User: How does this starting design sit on its target, a glycosyltransferase family 9 protein from the Bacteroidota/Chlorobiota group?

Target: MFEGTRHSLGTTLARWHFRKSRDEVISFTTAVSSAQKVLLVMPLHVDDLLPTLQVVQMLKAQFREENLSIVIGDHGLEIVRLLPRSHFLHLLNPQVSRFYLPRADFIKTLAQKRYDLAIDLNLDLVLPSGYICKASGARVRIGFVHRKADIFYNFQIKPDSTLGRKLIYDRLAQCLQKF

Starting minibinder: MKLKFGNKIFIVSIRDPKTGKIVAQQELKSELDFEEAIDLVIEALEKAFEKAKKSNLIIILELKDLKEEEEE

Modelled complex:
Amino acid sequence: MFEGTRHSLGTTLARWHFRKSRDEVISFTTAVSSAQKVLLVMPLHVDDLLPTLQVVQMLKAQFREENLSIVIGDHGLEIVRLLPRSHFLHLLNPQVSRFYLPRADFIKTLAQKRYDLAIDLNLDLVLPSGYICKASGARVRIGFVHRKADIFYNFQIKPDSTLGRKLIYDRLAQCLQKF
Amino acid sequence: MKLKFGNKIFIVSIRDPKTGKIVAQQELKSELDFEEAIDLVIEALEKAFEKAKKSNLIIILELKDLKEEEEE
């Protein structure tokens, strides 16, 4: 019961932190092709890491290493070995508060760059991941549809829920190549 | 050689998060392959956004495949 309460408080705190944030009128049809600095948030769930490889490789082919920052959690070590010449930002468990929000030391690291596109690959809402996307300052923030997604993402994908995870991500890669 | 969509449904929605209401929506149904269908989605999104042209809106892209053939 305490975990559900802390998560609800974390969600409420995130909504309050961003209560005055307003998105500009922007064109979403060139969200990827016009982006210069991209933040990519890997799934924190270990089972989702390998299914994302094709979309990650597509983004690495499109953006130079210094322009693509990849956030990984504690379980991301094997994906690091598969993605050479990548700029990783590590979000470790001690850097996430009891309310499931990133601590200030991680946010300060994030603020050293100005991102114009953020992509969250977590299929379910992951509070620290959504917070990171919003806090990045990116004007376009892509994530999956979820009840609380409006706090964090202004471009939301609702996948075909009958598909396996890899095919969902492969479809996403095909979409992003066109934007 | 590639996955084949049968009757694909793509829904492009623009929602105002303050009211929760859909302010623009376009549904596309297509027998085209996935890449060609995405081109139609992009055109539809441009039209929907031009009509809705306001700050602080949410774009929702729903991708639904009614039929799929397995690639070997």

Model: The binder's third strand pairs backbone to backbone with the target from Asn154 to Asp160. Its first helix lies against the target helix bearing Arg171, Cys175 and Lys178, and reaches the loop running from Val25 to Thr29. All structures and effects on binding here are a model's presumably reasonable guesses, not measurements.

User: What does L57S do in the third strand?

Model: It is predicted to be deleterious. Leucine and serine both only graze the target's Asn154, so local contacts explain little, though the binder's Leu63 loses its packing against target Cys175. Serine may support the strand less well. The starting sequence remains the working design.

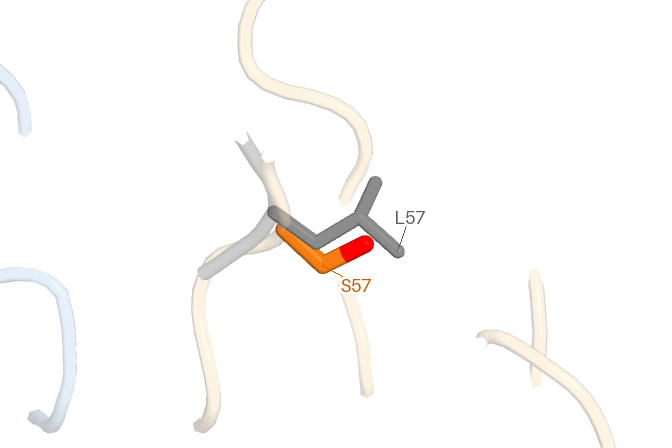
L57S, with the old side chain gray and the new one orange; target residues, blue in these close-ups, are too distant to appear. Each close-up shows one of several predicted models, with close polar atoms joined by dashes; the discussion ignores those that don't recur across predictions.

User: What about P17H in a loop, together with I38A in the first helix?

Model: The pair is expected to reduce affinity and is dropped. His17 packs against the target's Asp150 and hydrogen-bonds to its backbone, where proline hardly reached. Ala38 keeps isoleucine's contact with target Lys178 but loses Cys175. Lost packing may outweigh the new bond, but neither replacement is tested alone.

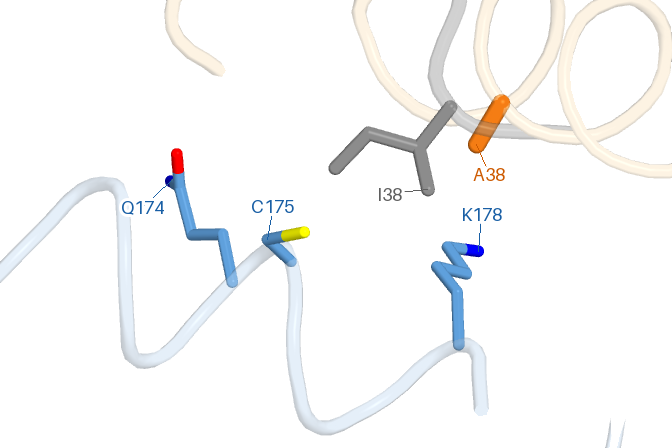
I38A beside target Gln174, Cys175 and Lys178.

User: And E35Q in the helix with I59E in the third strand?

Model: This variant is predicted to be strongly deleterious, and the model cannot place it reliably. Glu35 only brushed the target's Lys178, whereas Ile59 rested against target Phe28 and Phe155 while its backbone paired with Asn154 and Gln156. A charge among those rings is a plausible cause, although the two replacements are not separated. Neither is kept.

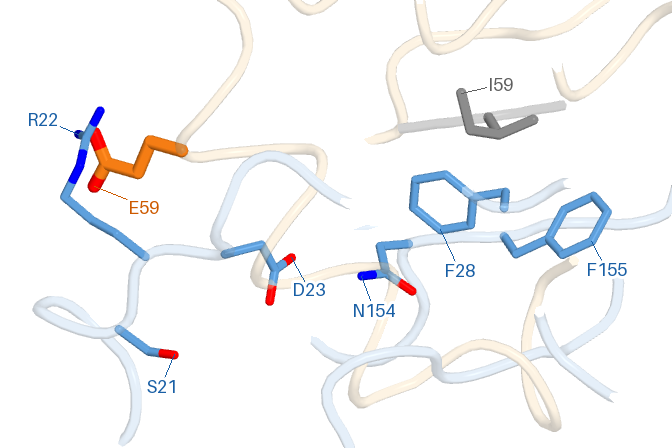
I59E laid onto the earlier design's pose, with target residues including Phe28, Asn154 and Phe155.

User: How does R15E fare in the first strand?

Model: Affinity is expected to fall, so arginine stays. Arg15 forms a salt bridge with the target's Asp150, while glutamate makes no lasting contact. That acidic spot seems to suit a positive partner.

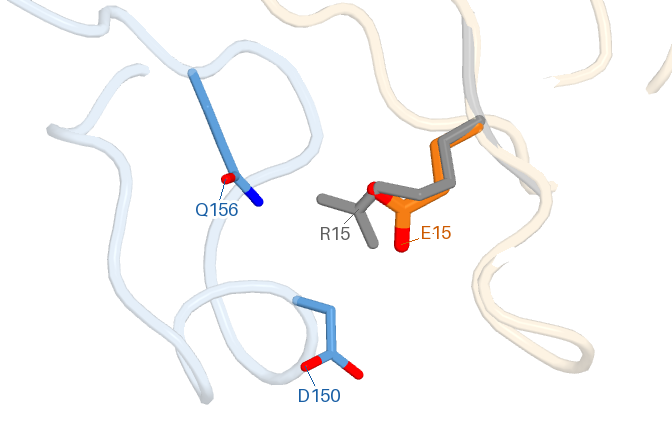
R15E near target Asp150 and Gln156.

User: What happens with I42V in the helix?

Model: The prediction is neutral, and the working design is unchanged. The shorter valine still packs against the target's Thr29 and Phe179. It gives up Lys178, but the binder's Asp39 now leans on that lysine, perhaps compensating.

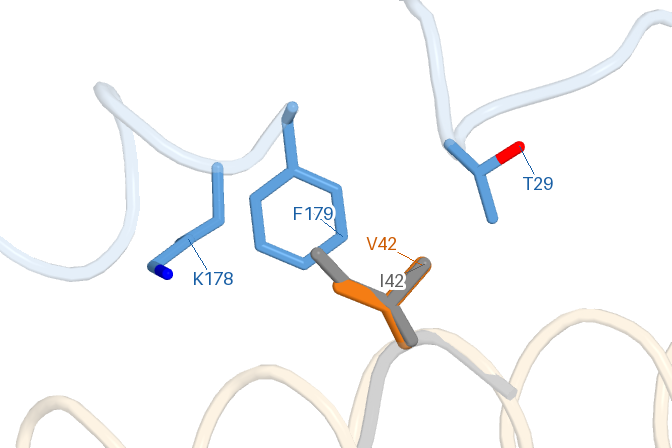
I42V among target Thr29, Lys178 and Phe179.

User: What about I59K?

Model: It is expected to reduce affinity sharply, with no trustworthy pose emerging, so Ile59 stays. This replacement stands alone, and both charges have now fared badly here. The patch formed by the target's Phe28 and Phe155 probably needs a nonpolar side chain, and isoleucine's branched shape also suits a strand.

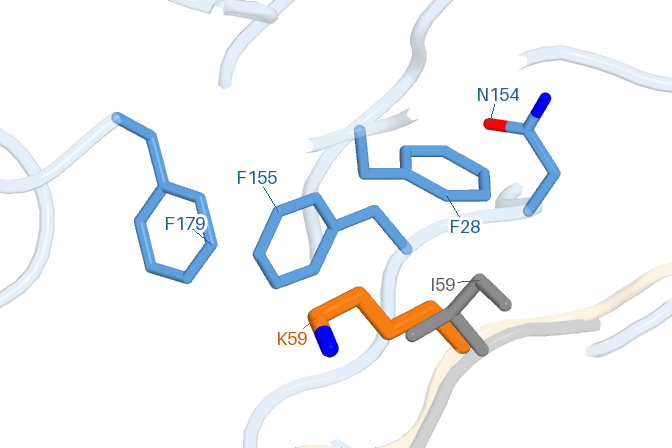
I59K with target Phe28, Asn154, Phe155 and Phe179.

User: And P17D in the loop?

Model: This replacement is predicted to be beneficial and enters the working design. The contacts do not explain why: proline barely met the target's Asp150, and aspartate puts a like charge near it. Elsewhere, binder Asp39 gains packing on target Lys178, while binder Ile59 and Leu63 lose theirs on Phe155 and Cys175.

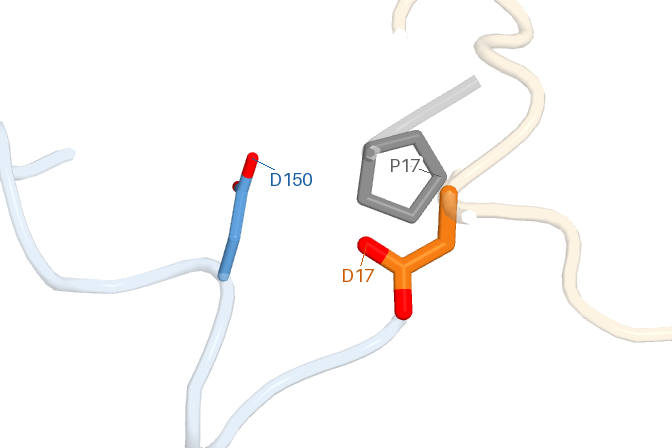
P17D near target Asp150.

User: What does D39S do in the helix?

Model: A large reduction in affinity is expected, so Asp39 is retained. Aspartate both packs against the target's Lys178 and forms a salt bridge with it, whereas serine holds no steady contact. The pose shifts, and binder Phe34 leaves target Arg171 and Gln174, suggesting that the charge pair anchors the helix.

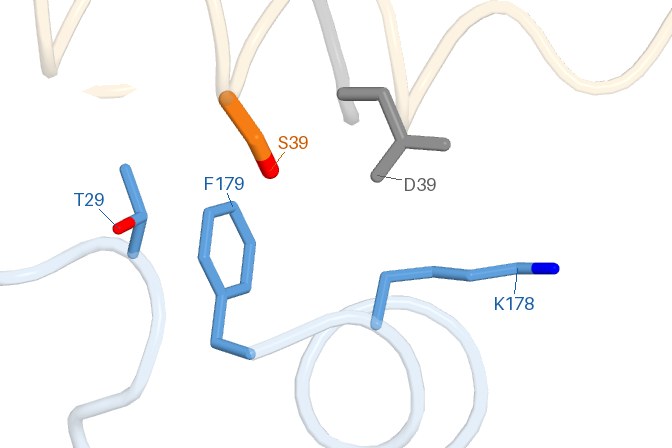
D39S, with the old binder laid onto the new pose, near target Thr29, Lys178 and Phe179.

User: How about K53R, in the loop after the helix?

Model: It is predicted to be neutral and is not adopted. Both residues lie against the target's Val25, presumably because either long, positively charged side chain offers a similar hydrocarbon stem.

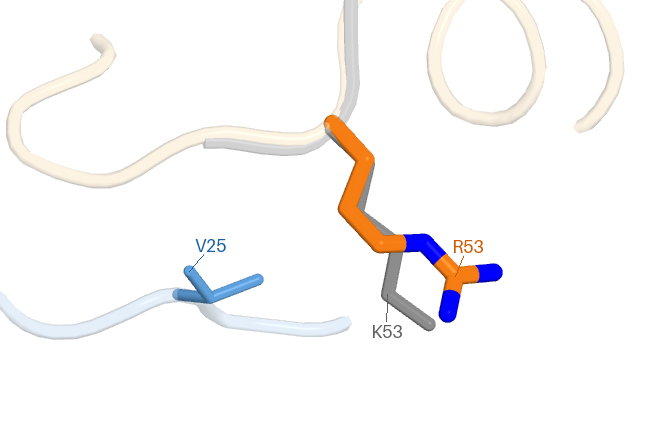
K53R beside target Val25.

User: What comes of E35K in the helix?

Model: The predicted effect is deleterious, and Glu35 stays. In the working design, glutamate packs against the target's Gln174; lysine only skims Thr29 and Lys178. The binder moves, its Phe34 trading target Arg171 and Gln174 for Lys178 and Phe179. An added positive charge may sit poorly beside this basic helix.

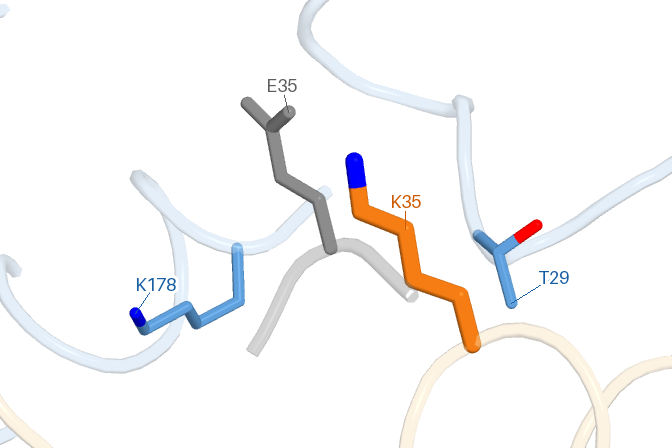
E35K, with the old binder laid onto the new pose, near target Thr29 and Lys178.

User: And F34L, just before it?

Model: That is expected to reduce affinity, so phenylalanine remains. Leucine still meets the target's Arg171 and Gln174 but misses Cys175, and binder Phe49 loses target Phe28. The larger ring likely covers this helical surface better.

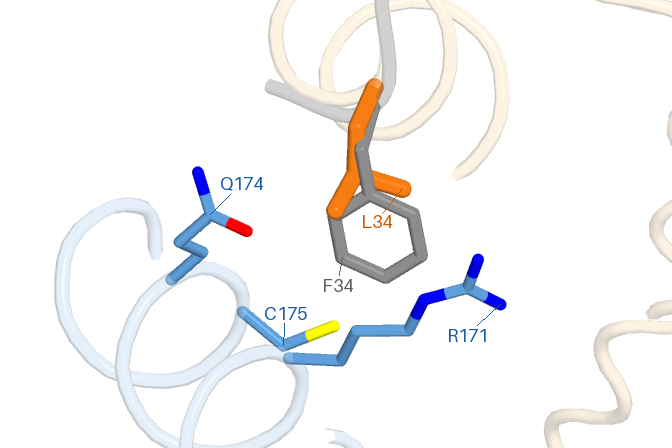
F34L against target Arg171, Gln174 and Cys175.

User: What about S55Q, in the loop leading into the third strand?

Model: The variant is predicted to be neutral and is set aside. Glutamine rests against the target's Glu24 just as serine does, so its extra length appears to add little.

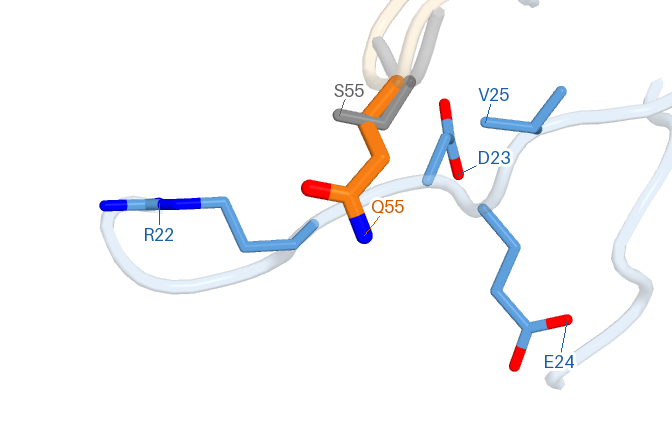
S55Q beside the target loop from Arg22 to Val25.

User: And S55N?

Model: Affinity is expected to stay about the same, and Ser55 remains. Asparagine makes only glancing contact with the target's Asp23, Glu24 and Val25, which suggests that serine's packing on Glu24 contributes little.

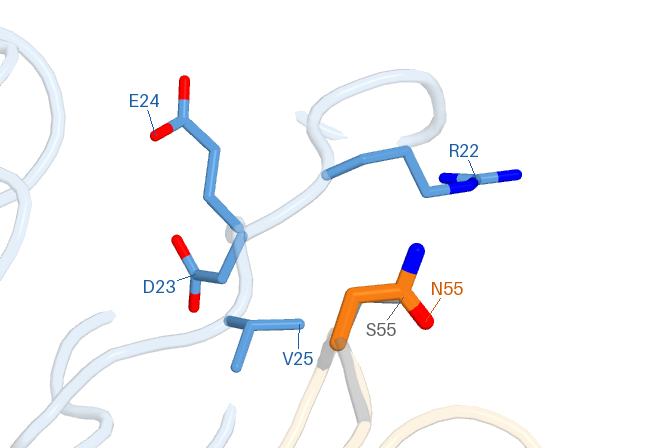
S55N near target Arg22, Asp23, Glu24 and Val25.

User: How do V23L in the second strand and D65E in the third fare together?

Model: They are expected to enhance affinity, and both join the working design. Neither valine nor leucine at binder position 23 stays in contact with the target. Glu65 keeps the backbone hydrogen bond to target Asp160 and restores a salt bridge with Arg171, which Asp65 made at the start but had since lost. Glutamate's longer reach could explain the gain, but no variant isolates it.

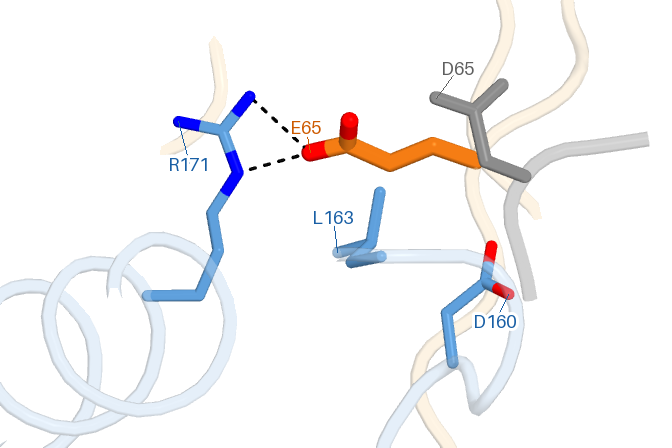
D65E with target Asp160, Leu163 and Arg171.

User: What does S55P do?

Model: Proline is predicted to be beneficial and is carried forward. It keeps serine's contact with the target's Glu24 and adds packing against Val25. Binder Phe5 and Phe34 also gain contact with target Leu163 and Cys175, respectively. Since the polar alternatives were neutral, a nonpolar ring that stiffens the loop may be what helps.

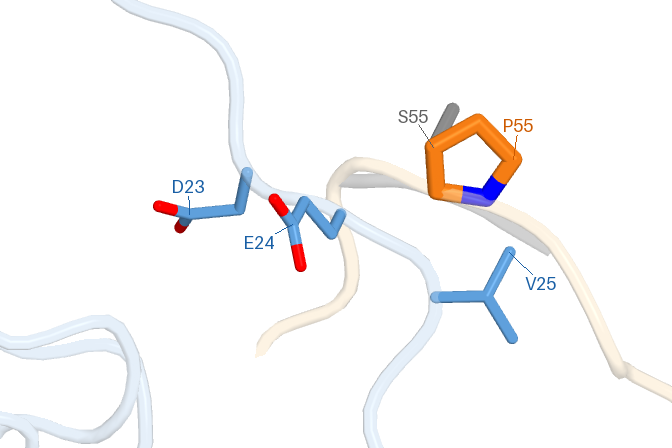
S55P against target Asp23, Glu24 and Val25.

User: Which design comes out best overall?

Model: The one carrying P17D, V23L, S55P and D65E. It is predicted to bind far better than the starting design, and its interface is modelled with confidence.

Final design: MKLKFGNKIFIVSIRDDKTGKILAQQELKSELDFEEAIDLVIEALEKAFEKAKKPNLIIILELKELKEEEEE

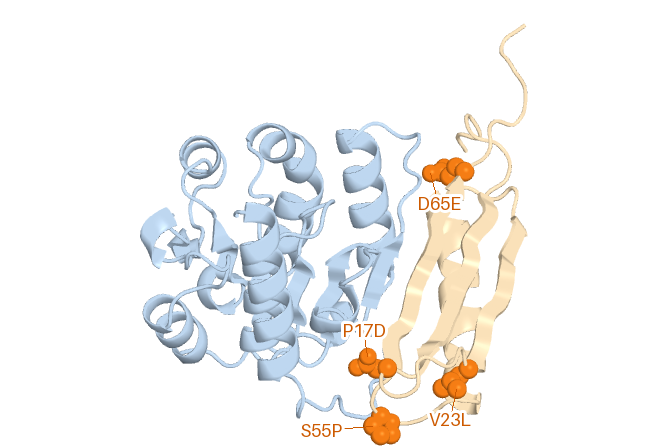
The final complex, with the target pale blue, the binder pale orange and the side chains that differ from the start as orange spheres.

User: What does this target want from a binder?

Model: The predictions favor a strand paired along the target's Asn154 to Asp160, with nonpolar isoleucine at binder position 59 facing target Phe28. Alongside it, they favor a helix with an aromatic ring at 34 against target Arg171, Gln174 and Cys175, and a branched nonpolar residue at 42, where isoleucine and valine both serve. Ile38 is probably worth keeping.

Around that core, they favor complementary charges: binder Asp39 for target Lys178, Arg15 for Asp150 and, less certainly, Glu65 for Arg171. In the binder's loops, proline at 55 suits target Val25, and aspartate at 17 is favored for reasons that remain unclear.

They argue most strongly against a charge at binder position 59 or losing the acid at 39, and also against reversing the charges at 15 or 35, or shrinking Phe34 or Leu57.